# Shaping a minibinder for a single-stranded DNA-binding protein

The target is a single-stranded DNA-binding protein from Clostridiaceae, possibly one domain of it. The site spans several strands and their adjoining loops.

Target sequence: MNKVMFIGRITKDIELKHIKENDKYVTNFTIAVERPFTNLRGDRIVDFIPIVAWDKNAENIAKYTQKGSLISVIGRLQMTSFEGKDGIKKYLSQVVAQEVQFLQRRKEDKKEENKEKEAI

Starting binder, a helical protein of 71 residues: GYEMTVKEARYLMFFGEDGVQANYLWAKQQLREKGLPATEDAILARVIEKMRADYPEVYDYAVEIVREADQ

Predicted complex (target, then binder):
């Protein structure tokens, strides 16, 4: 089983990429996840999690989020390894999103959007 | 700053990095839509640019480990 779960904030505005050759949508972004406690110096530690999302997940993220949006991501951890000159393996990882929920879309934002449309 | 080579970007693609593969196909499409040659080098140069933009917090480390593996 390979499952990871995160709640974090998007660090930059989303770019939705459309790959016409195979009619796929993709977005690549990072979320900031705060650890539940501070280090020995009292600093808050943030983990930056690289994420790729495809198709409907990518479209929904682009539609409903912006920099600073709180999002829940359930996905698969994808690991890549490389062997360095010293023969020691090094690792690169990212998360392939499978399930996404938008946690901070408040009714205030929805109410303002509806008010604009009602004025038409 | 530190730049990832075409060969290094290709390693990431062949190990099944969905994000890198998506940027590869997207970069190829962008070059073709602009009427520019979609050579392997041109495609991967744009992939490297997008990886830096998409994942700035891990980019330098990713390039370092791929370069170490390429030698």
């Amino acid at each position: 089983m390979n499952k990871v779960m995160f709640i974090g904030r998007i660090t930059k505005d989303i770019e939705l990429k459309h790959i016409k050759e195979n009619d796929k949508y993709v977005t690549n972004f990072t979320i900031a996840v705060e650890r539940p406690f501070t280090n020995l110096r009292g600093d808050r530690i943030v983990d930056f999690i690289p994420i790729v999302a495809w198709d409907k997940n990518a479209e929904n993220i682009a539609k409903y989020t912006q920099k600073g949006s709180l999002i829940s991501v359930i996905g698969r951890l994808q690991m890549t390894s490389f062997e360095g000159k010293d023969g020691i393996k090094k690792y690169l990882s990212q998360v392939v999103a499978q399930e996404v929920q938008f946690l901070q879309r408040r009714k205030e934002d929805k109410k303002e959007e509806n008010k604009e449309k009602e004025a038409i | 700053g530190y730049e990832m080579t075409v060969k290094e970007a290709r390693y990431l693609m062949f190990f099944g990095e969905d994000g890198v593969q998506a940027n590869y196909l997207w970069a190829k499409q962008q070059l073709r839509e602009k009427g520019l040659p979609a050579t392997e080098d041109a495609i991967l140069a744009r992939v490297i640019e997008k990886m830096r933009a998409d994942y700035p917090e891990v980019y330098d480390y990713a390039v370092e480990i791929v370069r170490e593996a390429d030698q």

All structures and outcomes here are computed, not measured. Each round changes the reference, the best binder so far, which is replaced only when a variant outranks it.

## Helices 2 and 3 and neighbouring loops

Round 1. Are A22K and L25M worth making in the binder?

Prediction: Probably not; binding is expected to fall. Binder Ala22 originally rests against target Val26 and Trp54, and binder Leu25 against target Ile19. The variant cannot be placed reliably. Lysine may be too long and polar for that spot, though neither change is isolated.

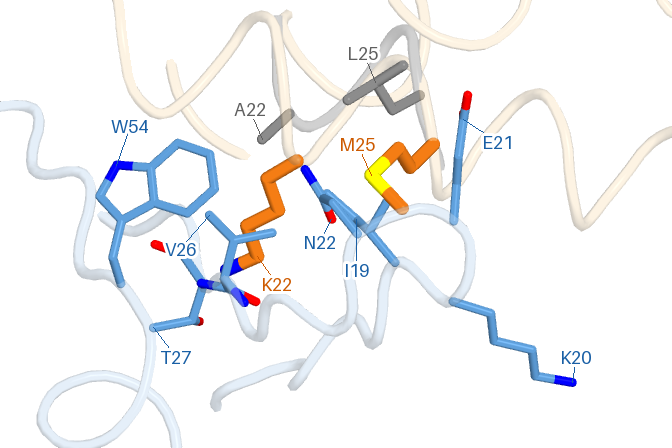
A22K and L25M overlaid on the earlier pose near target Ile19, Val26 and Trp54, with old side chains gray, new ones orange and target residues blue. Here and below, any dashes link polar atoms that lie close in one sampled model; the text goes by what most predictions agree on, which may be fewer bonds.

Round 2. Are D18Q and E57D together affinity-enhancing, affinity-reducing or affinity-neutral?

Prediction: Affinity-reducing. In the reference, binder Asp18 has a backbone hydrogen bond with target Gln78, and binder Glu57 lies against target Phe48. The variant's placement is uncertain, so contacts cannot explain the loss.

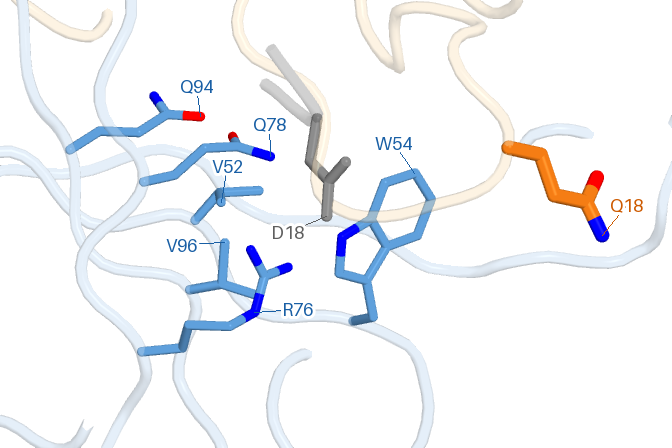
D18Q overlaid on the earlier pose near target Trp54, Arg76 and Gln78.

Round 3. Do D54P and Q71S undermine what the reference does well?

Prediction: Yes, they undermine it. Binder Asp54 forms salt bridges with target Lys12 and Lys17, while the binder's terminal Gln71 only grazes target Lys85. No dependable arrangement emerges afterward. Proline removes the charge and may distort helix 3.

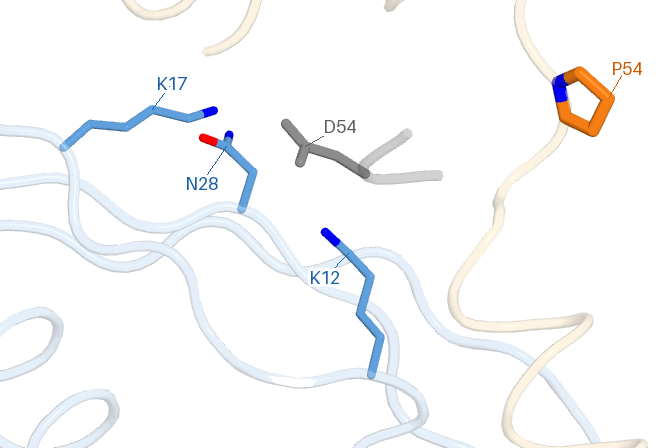
D54P superimposed on the earlier pose beside target Lys12, Lys17 and Asn28.

Round 4. Do E17L and D70L improve or worsen binding?

Prediction: They improve it greatly, and both are carried forward. The binder's loop residue 17 touches target Thr80 before and after, while position 70 has no lasting contact. Binder Asp18 gains hydrogen bonds with target Trp54 and Gln94. Leucine may be easier to bury here than glutamate, but the credit belongs to the pair.

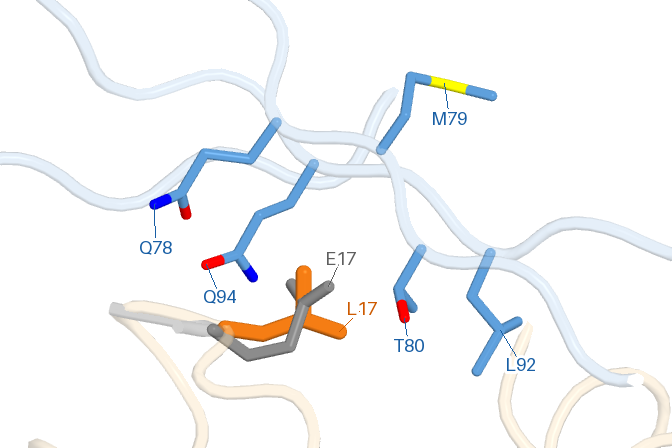
E17L beside target Gln78, Thr80 and Leu92.

## Helix 4 and the loop before it

Round 5. Do V58L and I65L compromise binding relative to the reference?

Prediction: No, they roughly match it, and neither is kept. Binder position 58 goes from grazing target Phe48 to resting on Pro50. Binder Leu65 retains isoleucine's contacts with target Phe82, Lys90 and Leu92, as suits a similar hydrophobic side chain.

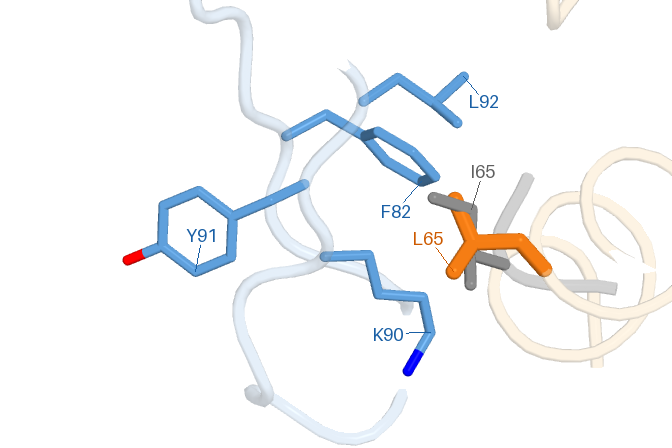
I65L with target Phe82, Lys90 and Leu92.

Round 6. Does V66N make the binder–target association less stable?

Prediction: Yes, far less stable. Binder Val66 touches target Phe82, whereas Asn66 finds no lasting partner. Binder Phe15 also loses target Thr80 and Phe82, suggesting that a polar amide unsettles the whole hydrophobic cluster.

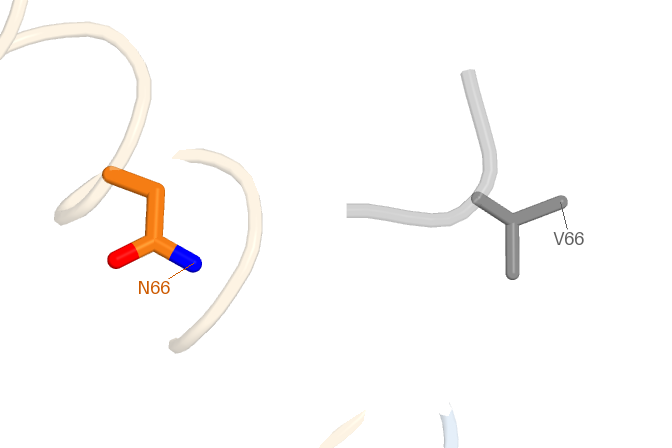
V66N with the old binder overlaid on the new pose and no target residue near enough to draw.

## Around target Lys17 and Asn28

Round 7. Is D54G worth making?

Prediction: Probably not; binding is expected to fall. Glycine keeps the backbone hydrogen bond with target Thr30 but gives up aspartate's salt bridge to target Lys17 and hydrogen bond to Asn28. As round 3 also suggests, this side chain appears to matter.

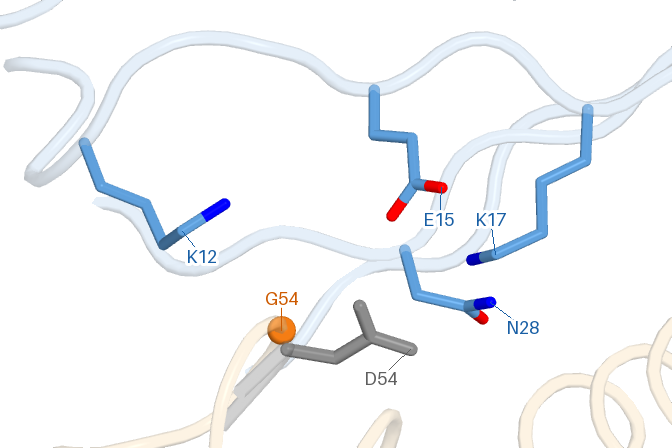
D54G near target Glu15, Lys17 and Asn28.

Round 8. How should N23E with L25M be categorised for affinity?

Prediction: Affinity-reducing. Binder Asn23 hydrogen-bonds to target Lys17 and Asn28; glutamate keeps both partners, now forming a salt bridge with the lysine. Binder Met25, like leucine, touches target Ile19. These local contacts do not explain the decline, though binder Asp18 loses contacts elsewhere.

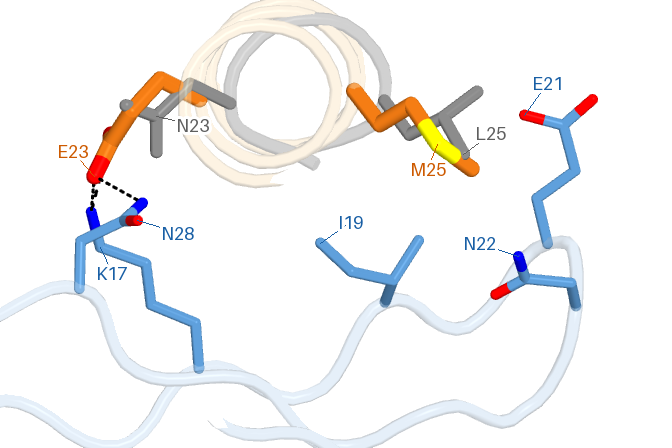
N23E and L25M alongside target Lys17, Ile19 and Asn28.

Round 9. Do Y55F and I65A undermine the reference's hold on the target?

Prediction: No, the variant keeps pace, but is not adopted. Lacking a hydroxyl, binder Phe55 loses hydrogen bonds to target Asn28 and Ile51, yet stays against Asn28, Phe29 and Pro50. Binder Ala65 retains only target Lys90. The ring may supply most of what position 55 needs.

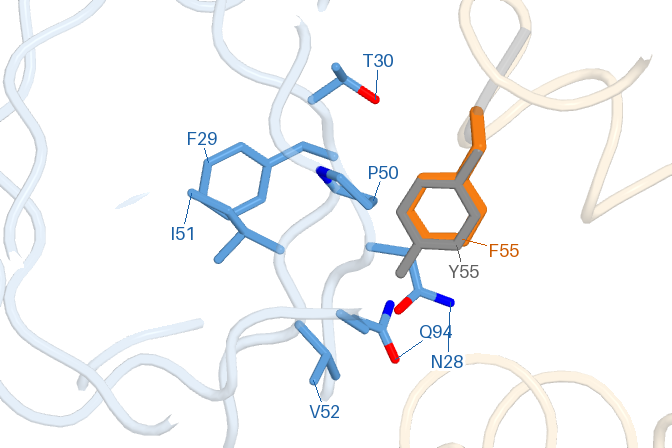
Y55F among target Asn28, Phe29, Pro50 and Ile51.

Round 10. Is binding improved or worsened by W26F and K28M?

Prediction: Improved, and both enter the reference. On binder helix 2, Phe26 meets target Lys17 and His18 as tryptophan does, and position 28 still only brushes target Glu21. Elsewhere, binder Phe15 gains target Leu92, and binder Gly16 a backbone hydrogen bond with target Gln78. The smaller ring may let the binder settle differently, though its effect is not isolated.

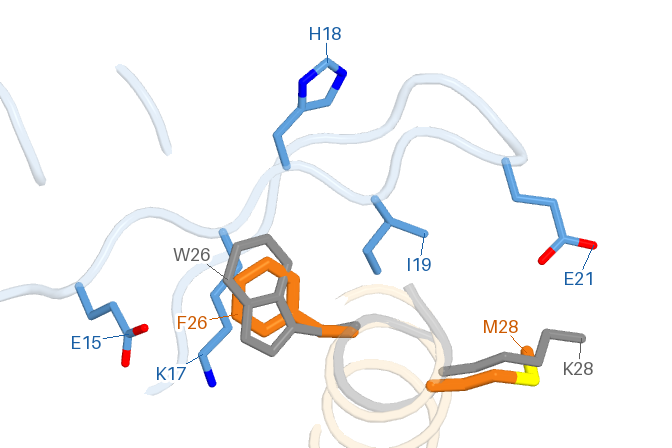
W26F and K28M near target Lys17, His18 and Glu21.

## Around target Phe82

Round 11. Do L12F and A69F compromise binding?

Prediction: Yes, severely. Binder position 12 goes from skimming target Leu92 to lying against it, and position 69 extends its reach from target Phe82 to Glu83 and Gly84. Added contacts do not explain the drop; two bulky rings may crowd helices 1 and 4.

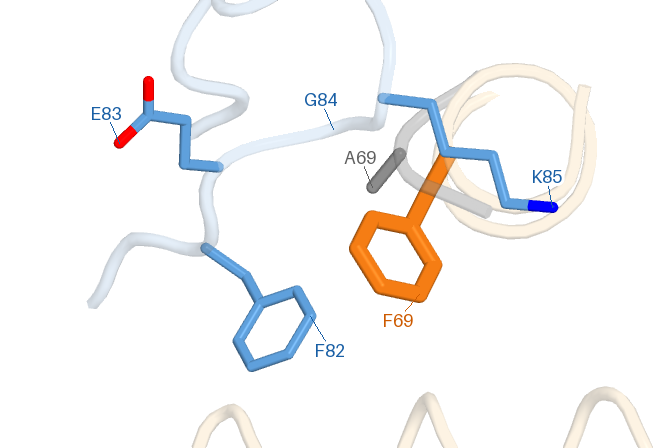
A69F beside target Phe82, Glu83 and Gly84.

Round 12. Do F15E and E33W destabilise the association?

Prediction: Yes, it becomes much less stable. In the reference, binder Phe15 covers target Thr80, Phe82 and Leu92, and binder Glu33 pairs with target Lys20. The variant has no trustworthy docking position, plausibly because it both puts charge in a hydrophobic patch and removes a salt bridge.

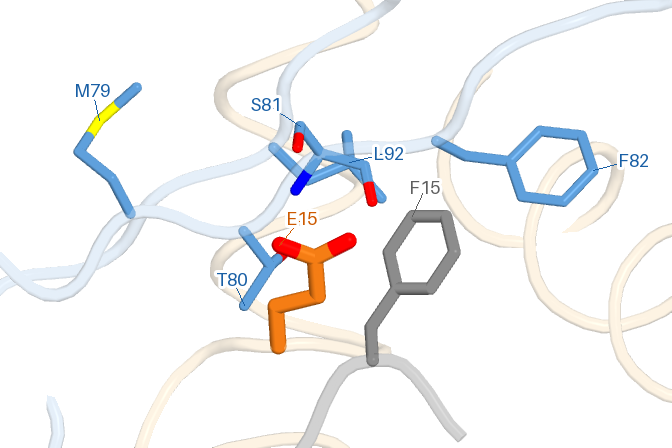
F15E overlaid on the earlier pose near target Thr80, Phe82 and Leu92.

## Helix 2 and the loop after helix 3

Round 13. Would A22I be worthwhile?

Prediction: Probably not; weaker binding is expected. Isoleucine keeps alanine's contacts with target Val26 and Trp54 and adds Ile19, but binder Asn23 loses its hydrogen bond to target Asn28. Together with round 1, this suggests that larger side chains displace helix 2.

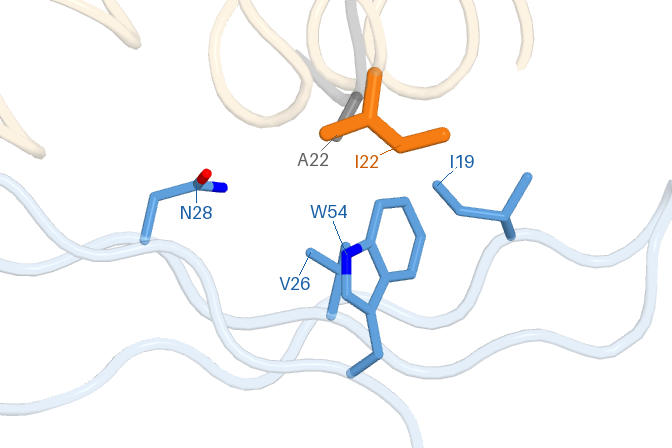
A22I among target Ile19, Val26, Asn28 and Trp54.

Round 14. Which affinity category fits F26R with E57R?

Prediction: Strongly affinity-reducing. Beforehand, binder Phe26 lies against target Lys17 and His18, and binder Glu57 hydrogen-bonds to target Thr11 and Thr30. Afterward, the binder's position is unresolved. Arginine could repel the lysine at one site and cannot replace glutamate as a hydrogen-bond acceptor at the other.

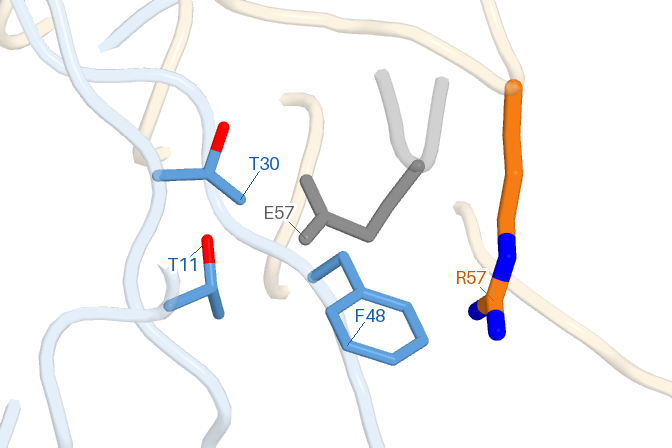
E57R superimposed on the earlier pose beside target Thr11, Thr30 and Phe48.

Round 15. Do D18S and F26W undercut the reference?

Prediction: Yes, they set it back. Binder Ser18 keeps hydrogen bonds with target Gln78 and Gln94 but loses aspartate's salt bridge to Arg76. Binder Trp26 keeps target Lys17 but loses His18. Either loss could contribute.

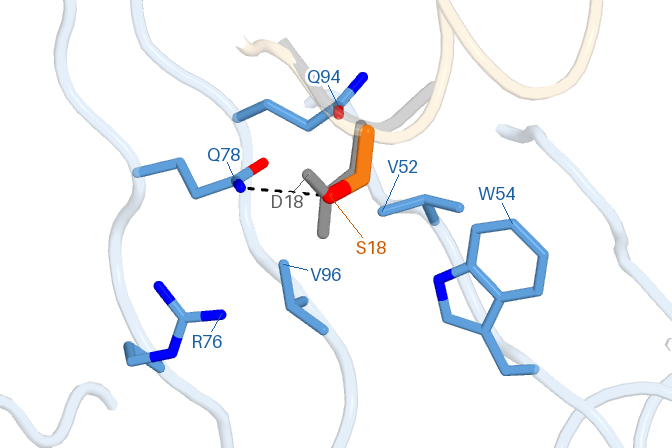
D18S near target Arg76, Gln78 and Gln94.

## The edges of the interface

Round 16. Does F14K improve or worsen binding?

Prediction: It improves it, and is carried forward. On binder helix 1, Phe14 has no consistent target contact, while Lys14 lies against target Phe82. Lysine's long chain and positive charge may suit that aromatic ring. Binder Leu17 also gains target Leu92, although the salt bridge from binder Asp18 to target Arg76 disappears.

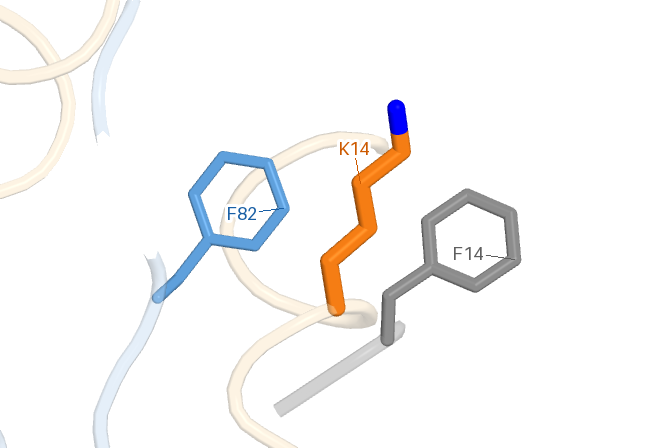
F14K next to target Phe82.

Round 17. Do M28K and K50L compromise binding?

Prediction: No, they about match the reference, which stays. Binder position 28 remains marginal beside target Glu21. Binder position 50 trades a salt bridge with target Glu15 for a faint touch on Lys17, suggesting that this bridge is dispensable.

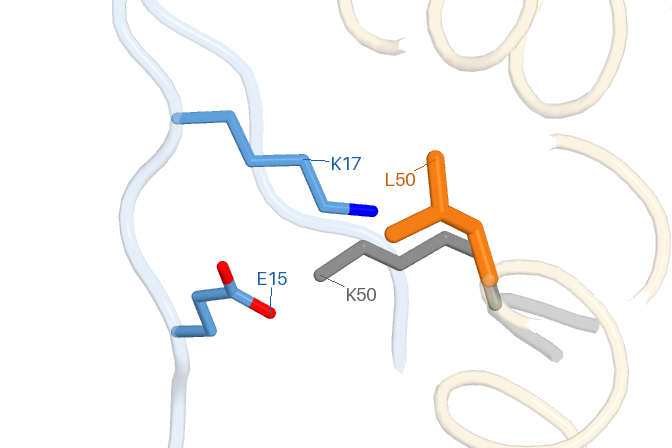
K50L near target Glu15 and Lys17.

## The whole interface

The best design comes from round 16. It carries F14K, E17L, W26F, K28M and D70L, ranks far above the start, and has a confidently predicted interface.

Final sequence: GYEMTVKEARYLMKFGLDGVQANYLFAMQQLREKGLPATEDAILARVIEKMRADYPEVYDYAVEIVREALQ

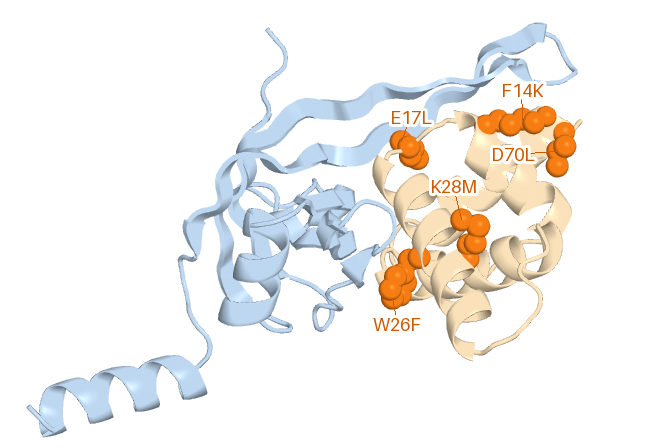
The final complex, with the target pale blue, the binder pale orange and side chains differing from the start as orange spheres.

The predictions favor hydrophobic coverage of target Thr80, Phe82 and Leu92 by binder Phe15 and Leu17, supported by Val66 and with Lys14 alongside. On binder helix 2, they favor a small Ala22 facing target Val26 and Trp54, hydrogen bonds from binder Asp18 and Asn23, and phenylalanine at position 26. The acidic binder residues Asp54 and Glu57 suit target Lys17 and the Thr11–Thr30 pair, respectively. Evidence is clearest for binder positions 14, 22, 54 and 66, each changed alone.

Binder positions 28, 50, 58 and 65 and the Tyr55 hydroxyl look more forgiving. The predictions argue against bulk at 22, a polar residue at 66 and loss of Asp54. From paired changes, they also disfavor charge at 15, arginines at 26 and 57, and large rings at 12 and 69.